# A minibinder on a phosphotransferase EIIB domain

The surface covered by this minibinder combined methionine, leucine and tyrosine side chains with polar and charged groups, spread over helices and adjoining loops. It belongs to a phosphotransferase system EIIB component type 2/3 domain-containing protein from Erysipelotrichaceae. The 86-residue binder met it with its second and third helices. All structures and binding effects described here were computed, and experiments might show otherwise.

Target sequence: MKKIILLCIHGMSAHLIAQKLQEALPETEIISMGIEQLAINDEISQILLAPQIRYCENELKNTYPNILIQVISMDNYASMDVMGIIEECKI

Starting binder: SFSILEKVLILFIKALEKILRELKGLSEEKLKEIIKMLIEFFEAMIFDIIEKEEEGELDEEGEEKSLEIYEKGFDNFVKLVIEENQ

Co-folded model of the target and the binder:
Amino acid sequence: MKKIILLCIHGMSAHLIAQKLQEALPETEIISMGIEQLAINDEISQILLAPQIRYCENELKNTYPNILIQVISMDNYASMDVMGIIEECKI
Amino acid sequence: SFSILEKVLILFIKALEKILRELKGLSEEKLKEIIKMLIEFFEAMIFDIIEKEEEGELDEEGEEKSLEIYEKGFDNFVKLVIEENQ
């Protein structure tokens, strides 16, 4: 089963977007969390970054070279455009 | 006319008012969680405004496009939260 983490500052605002993503991707597990609670295991294939924590992108790519790290654009994040997020982040 | 920050603050306040009006029966703990989610969502929009302003992208057209996106975001947030808690 594919697992994707949606990461934001505190894990609060990403919850609603993760819920809509989960509805669109019933065979994928979507997990939201805050940056300080980031927990990675072998099942995680992708991490999506909320736009306000895009500064973490390079560090995460260096730390987890086998995980796809994608930043969600503010336009898609603010509008909660699930299909736009799927396309932009190559899900 | 209002600045983009004032307009987004007005959108935030309207979203908060709708949540408080529609979800009167929620526990204080659950309502606090929803408000924290809304605040973090609002913070993301503020960071976007700051970045666009620094890059010179908030001319009249850019401001209008951004506000349409933020308004849609608050509307979707409110709808989703109300649906989950009624």

Every mutation was made in the binder, and each mutant was compared with the parent sequence, the best design up to that point.

## 1. E40V

Binder E40, in helix 2, packed against target H10, M12 and S13 and hydrogen-bonded to their backbone, the I9 backbone and the S13 side chain. The valine mutant ranked far lower and was discarded. No reliable complex could be modelled, probably because valine's short, nonpolar side chain cannot accept those hydrogen bonds.

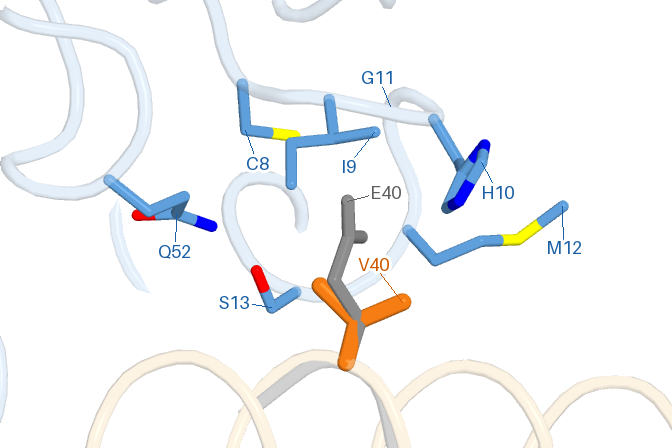
E40V, laid onto the parent's pose near target H10, M12 and S13, with the old side chain gray, the new one orange and target residues blue. In every panel, a dashed line is a polar contact in that particular model; only those that persist from model to model count as bonds in the text.

## 2. E84A

Near the end of helix 3, E84 only grazed target H15, L16 and Q19. Alanine left the ranking essentially unchanged, and the parent stayed. A84 made no persistent contact, suggesting that the glutamate had contributed little on balance.

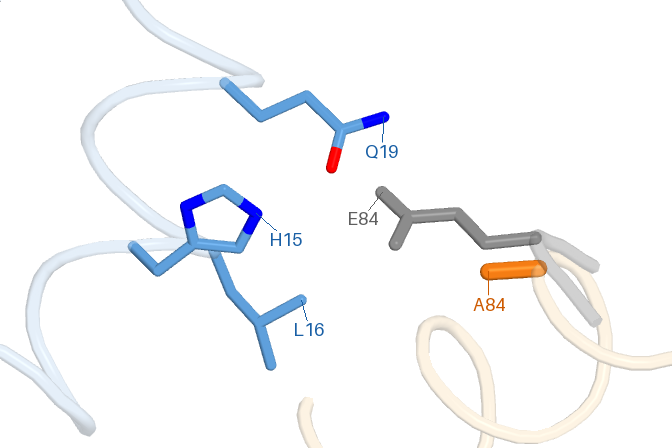
E84A beside target H15, L16 and Q19.

## 3. E51Y and V81Y

E51 in helix 2 formed a salt bridge with target R54, and V81 in helix 3 rested on target L16. The double mutant ranked about level with the parent and was not kept. The tyrosines packed on the same partners, while nearby contacts were both gained and lost. Aromatic packing against the arginine may have offset the missing salt bridge.

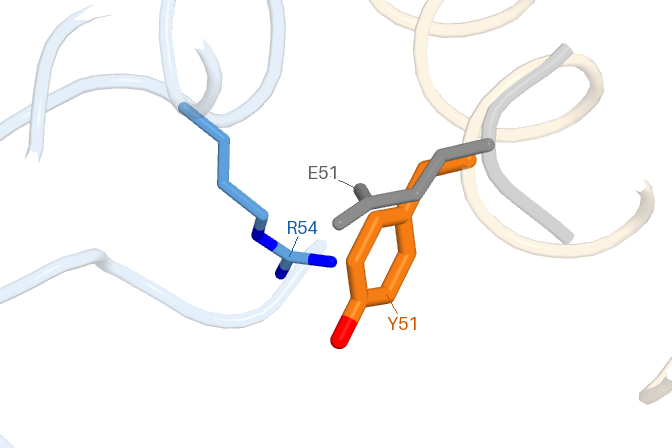
E51Y and target R54, with the old binder laid onto the new pose.

## 4. K36V and A44Y

Within helix 2, K36 lay against target M12 and A44 against target Y77. Predicted binding hardly changed, so neither mutation was retained. V36 still met M12 and Y44 added target Q52, but binder E40 lost its bond to the target I9 backbone. The extra bulk brought no net benefit in this pairing.

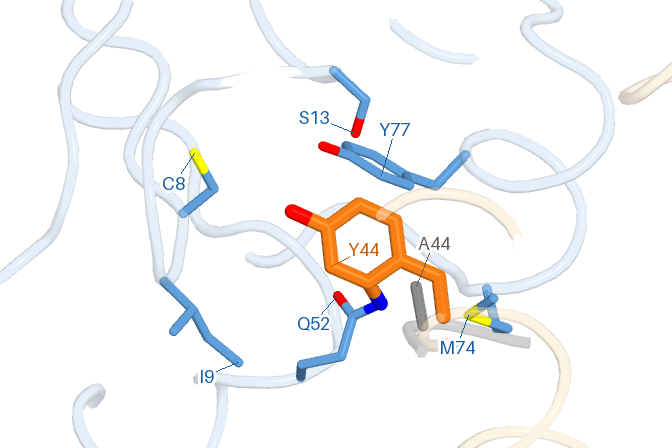
A44Y among target S13, Q52, M74 and Y77.

## 5. E84N

The glutamate that brushed target H15, L16 and Q19 was replaced with asparagine. This mutant ranked higher and became the parent sequence. N84 hydrogen-bonded to target Q19, although binder E40 released the target I9 backbone and binder V81 left target L16. Since alanine had made no difference, the gain probably came from the new bond rather than from removing the charge.

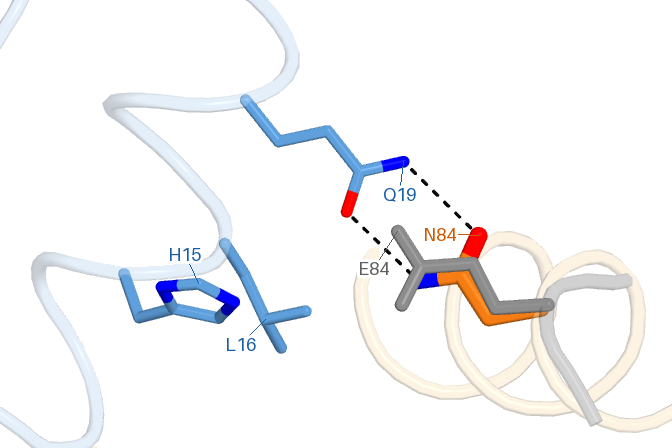
E84N near target H15, L16 and Q19.

## 6. F77M and N84E

In helix 3, F77 packed on target L16, and N84 bonded to target Q19. The two mutations were predicted to impair binding and were dropped. M77 scarcely reached L16, and E84 bonded to target H15 instead of Q19. Undoing the earlier gain could explain the result, leaving the cost of losing the ring uncertain.

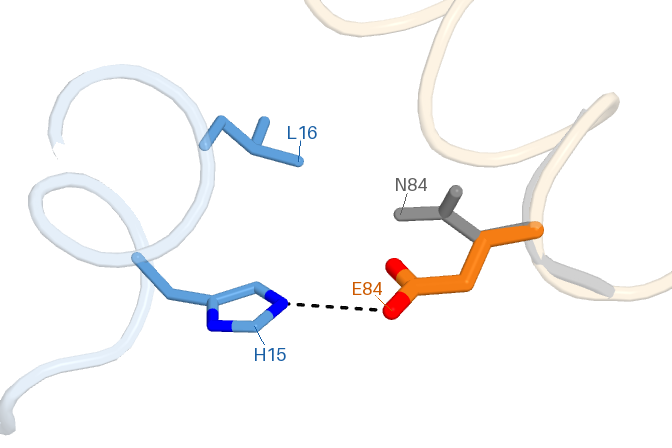
N84E by target H15 and L16, with the old binder laid onto the new pose.

## 7. E40Q and E51R

E40 bonded to target S13 and the backbone of H10, M12 and S13, while E51 paired with target R54. The mutant ranked lower, leaving the parent in place. Q40 kept its packing but bonded only to the S13 backbone, and R51 put a positive charge beside R54. Either weaker hydrogen bonding or repulsion could have been responsible.

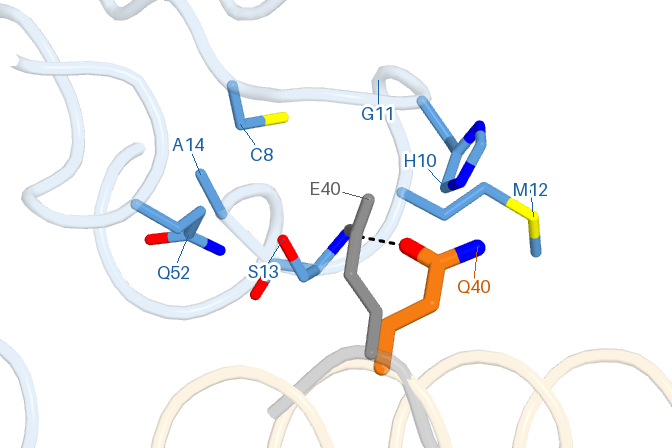
E40Q against target H10, M12 and S13.

## 8. F47N and I69W

F47 in helix 2 packed on target Q52, and I69 in helix 3 on target D75 and A78. Together the mutations ranked far lower and were rejected. The model found no dependable binding mode. Asparagine may have removed useful nonpolar surface, or tryptophan may have crowded the target helix.

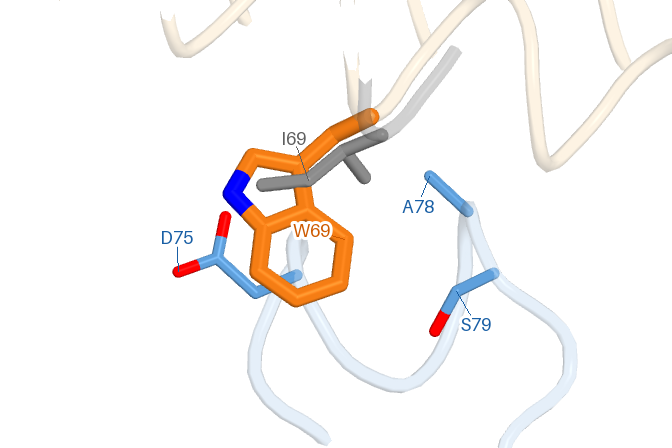
I69W with target D75, A78 and S79.

## 9. K52F

Binder K52, in helix 2, formed a salt bridge with target D75. Phenylalanine was predicted to impair binding severely and was not adopted. The binder's placement became uncertain, plausibly because an uncharged ring could not partner the aspartate.

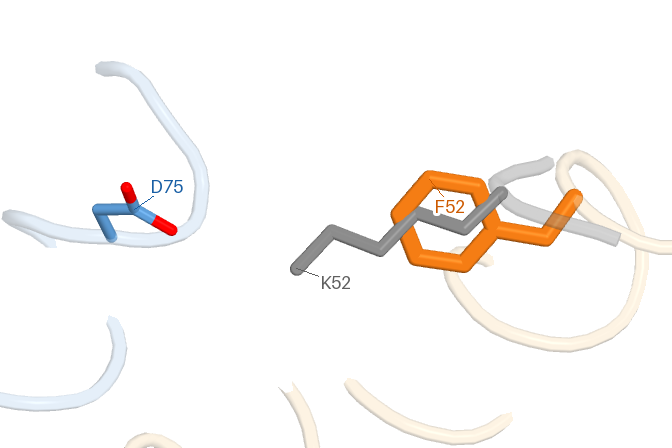
K52F with target D75.

## 10. K24A and A44V

K24 sat in a binder loop without lasting target contact, whereas A44 now touched target M74 and Y77. The pair ranked higher and was carried forward. A24 stayed clear of the target, and V44 packed on target Q52 as well as M74 and Y77. A snugger fit by valine is the likelier explanation, though a loop effect cannot be excluded.

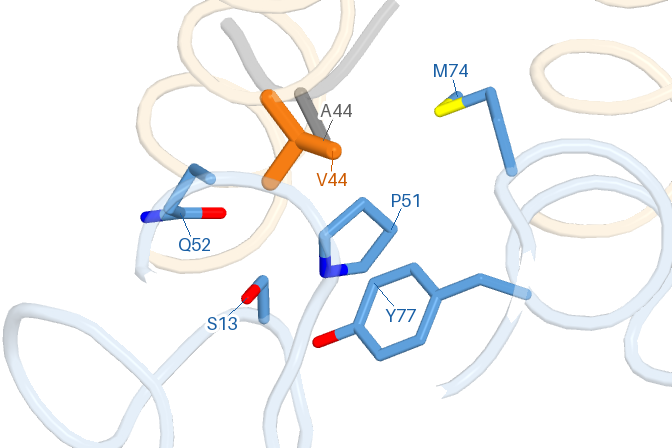
A44V among target Q52, M74 and Y77.

## 11. E33Q

E33 in helix 2 made only glancing contact with target M12. The ranking held steady with glutamine, and the parent was retained. Q33 was equally peripheral, although binder F47 gained contact with target P51. Charge at position 33 apparently mattered little.

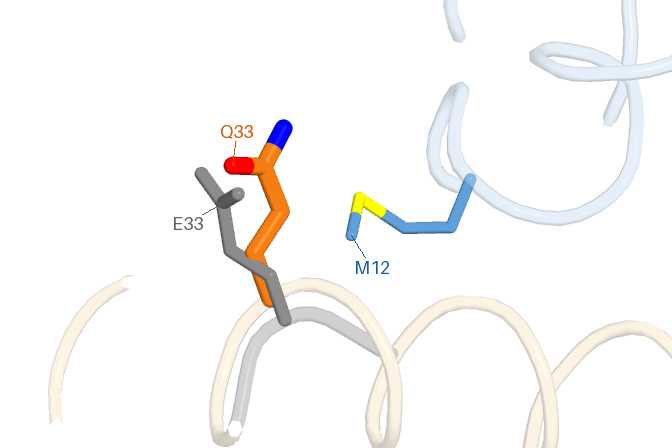
E33Q next to target M12.

## 12. F47E and N84D

F47 lay on target Q52, and N84 bonded to target Q19. Introducing both acids was predicted to impair binding, so the mutant was set aside. E47 packed on and hydrogen-bonded to Q52, while D84 kept the Q19 bond but approached the negative target E23. The lost ring or the like charges might have outweighed the added bond.

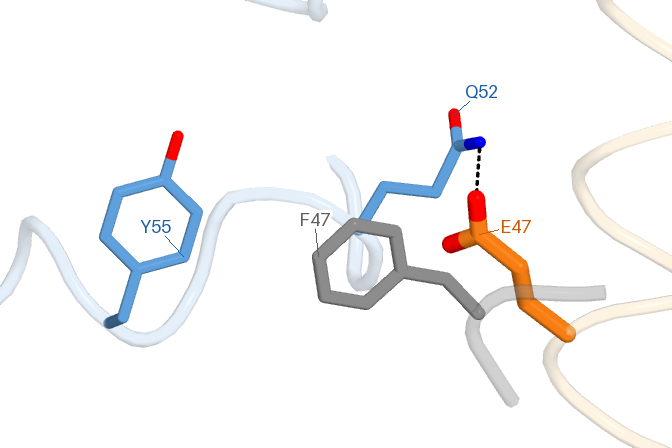
F47E near target Q52 and Y55.

## 13. F47L and I69V

F47 contacted target Q52, and I69 at this stage packed only on target D75. With both side chains made smaller, the mutant ranked much like the parent, which stayed. L47 nearly lost Q52, whereas V69 met target D75, A78 and S79. Both substitutions may have been tolerated, or their effects may have cancelled.

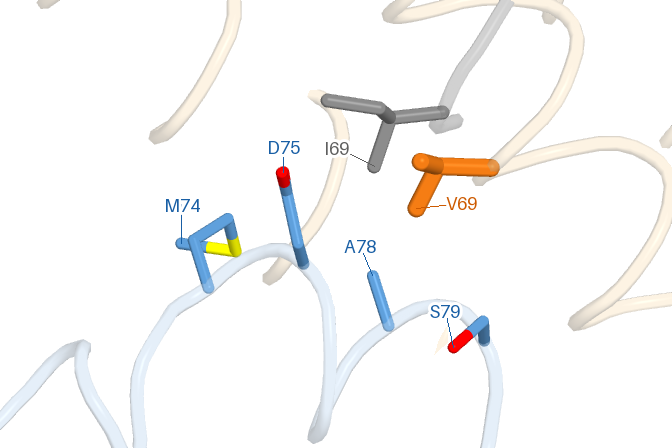
I69V facing target D75, A78 and S79.

## 14. L80F

L80 in helix 3 packed against target L16 and K20. Phenylalanine was predicted to improve binding and entered the parent sequence. The ring kept both partners and extended to target M80 and V82, probably covering this largely nonpolar patch more fully. Target K20 also gained a salt bridge from binder E83 and a hydrogen bond from binder N84, while binder E40 lost its bond to the target H10 backbone.

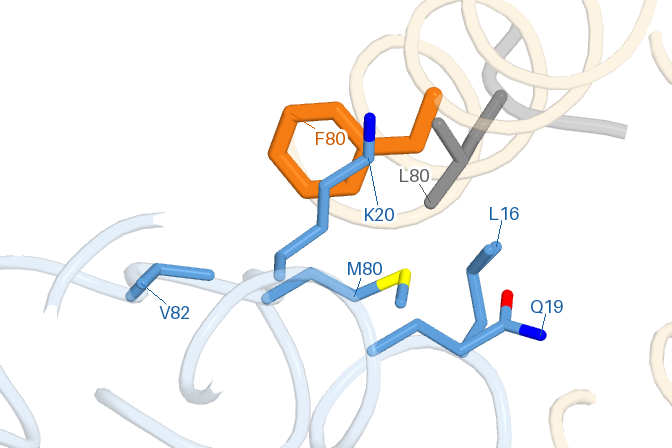
L80F among target L16, K20, M80 and V82.

## 15. F47Y and I69L

F47 now packed on target Q52 and M74, and I69 on target D75, A78 and S79. These conservative mutations ranked lower and were not kept. L69 preserved its partners, but Y47 lost M74 and binder F80 lost target V82. The added hydroxyl or the altered branching may have shifted the fit.

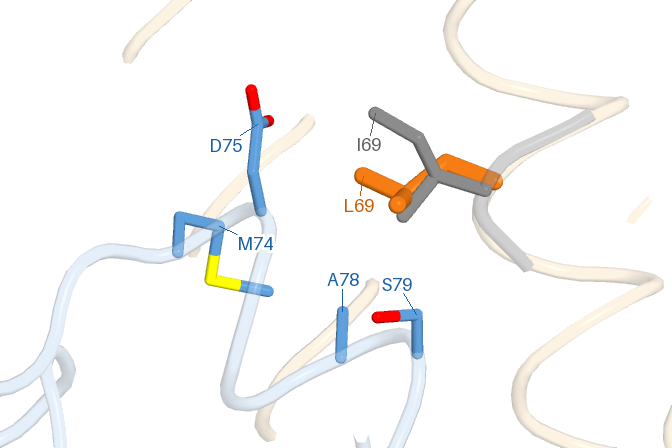
I69L along target D75, A78 and S79.

## 16. E51Q

E51 still held its salt bridge to target R54. The glutamine mutant ranked far lower and was discarded. Q51 hardly touched R54, binder V44 lost target Q52, and binder F80 lost target V82. Given the earlier neutral result with tyrosine, position 51 may need to engage R54 through either charge or broad packing, and glutamine supplied neither.

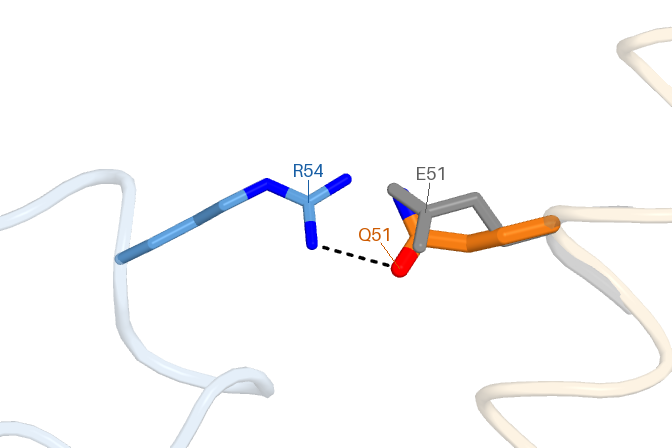
E51Q opposite target R54.

## 17. Y70N

Y70 in helix 3 by now only skimmed target A78. Asparagine was predicted to impair binding greatly, and tyrosine was retained. N70 had no persistent target contact, and binder M37 lost target H15. These small changes do not explain so large an effect; the ring may have supported the binder's own fold.

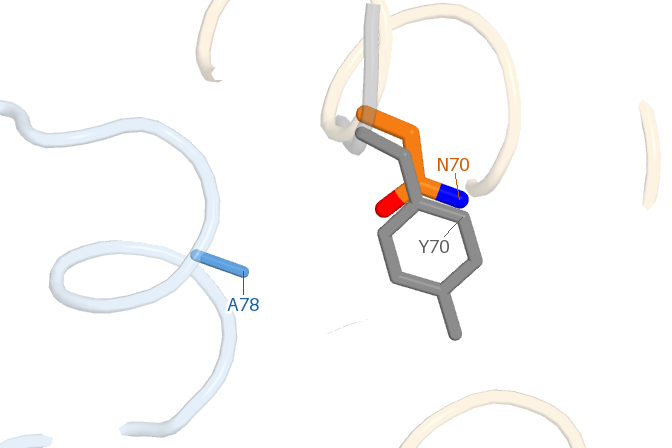
Y70N near target A78.

## 18. N84R

N84 hydrogen-bonded to target Q19 and K20. With arginine, the design ranked far lower and was rejected. R84 traded both bonds for a salt bridge to target E23, and helix 2 lost contacts with target H15, Q52 and M74. A long, positive side chain probably suited the neighborhood of K20 poorly.

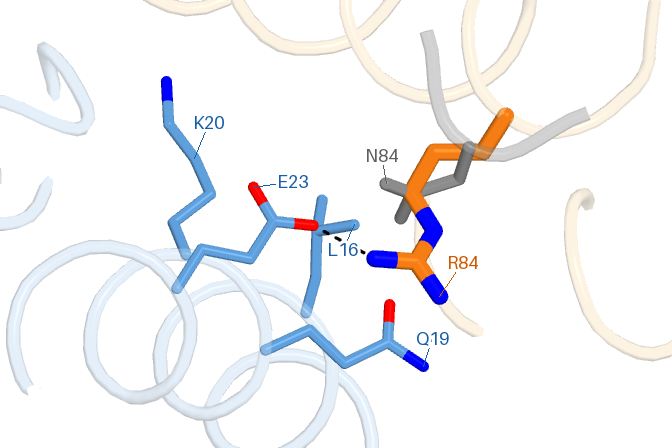
N84R near target Q19, K20 and E23.

## 19. F41I and N84D

F41 in helix 2 packed on target A78 and M80, while N84 bonded to target Q19 and K20. This mutant ranked higher and became the parent. I41 kept only M80, and binder M37 exchanged target H15 for S13 and L16. D84 retained Q19 and formed a salt bridge with K20, despite nearby target E23. That bridge, absent from the earlier aspartate mutant, may have helped, but its effect cannot be separated from that of F41I.

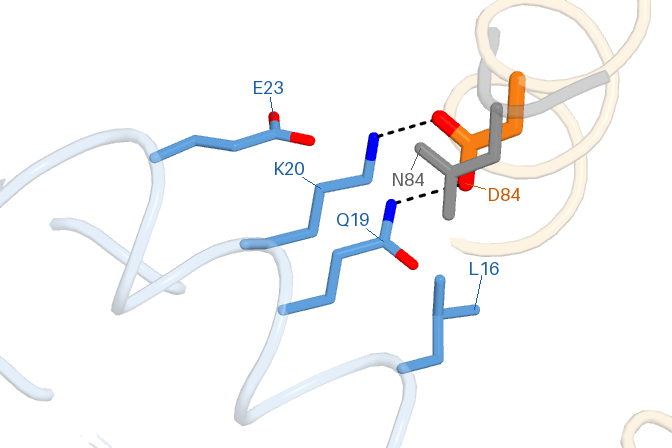
N84D with target Q19, K20 and E23.

## What this target asks of a binder

Mutant 19 was the best design overall. Carrying K24A, F41I, A44V, L80F and E84D relative to the start, it ranked far higher than the starting binder, and its interface was modelled with confidence.

Final binder: SFSILEKVLILFIKALEKILRELAGLSEEKLKEIIKMLIEIFEVMIFDIIEKEEEGELDEEGEEKSLEIYEKGFDNFVKFVIEDNQ

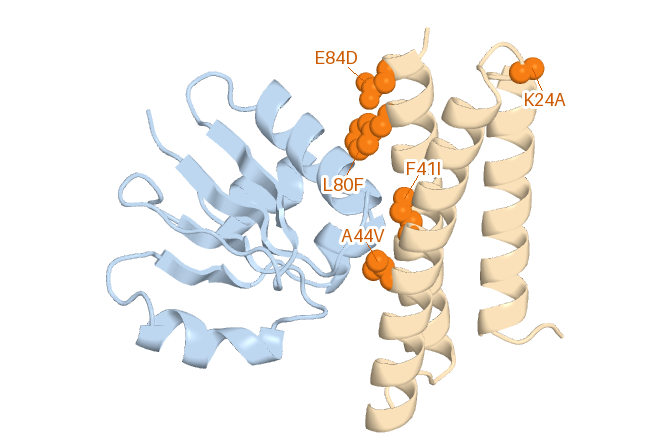
The final complex, with the target pale blue, the binder pale orange and side chains that differ from the start as orange spheres.

On helix 2, the predictions favor glutamate at position 40 to accept hydrogen bonds from target M12 and S13, with nonpolar packing nearby. M37 covered target M12 and L16, I41 met target M80, V44 met target M74, Y77 and A78, and F47 met target Q52 and M74. The evidence for positions 41, 44 and 47 came only from paired mutations.

On helix 3, they favor phenylalanine at 80, alongside F77, over target L16 and M80, and a compact branched side chain at 69. Position 84 did best with a short polar residue reaching target Q19 and K20, with E83 also pairing with K20. In the final model, binder K72 paired with target D81, and binder N76 bonded to the backbone of target S79 and M80.

The predictions argue against valine at 40, arginine at 84, and the mutations E51Q, K52F and Y70N. Those last three positions were not among the final model's main contacts, yet each substitution had ranked far lower, so even a seemingly marginal residue deserves testing before it is replaced.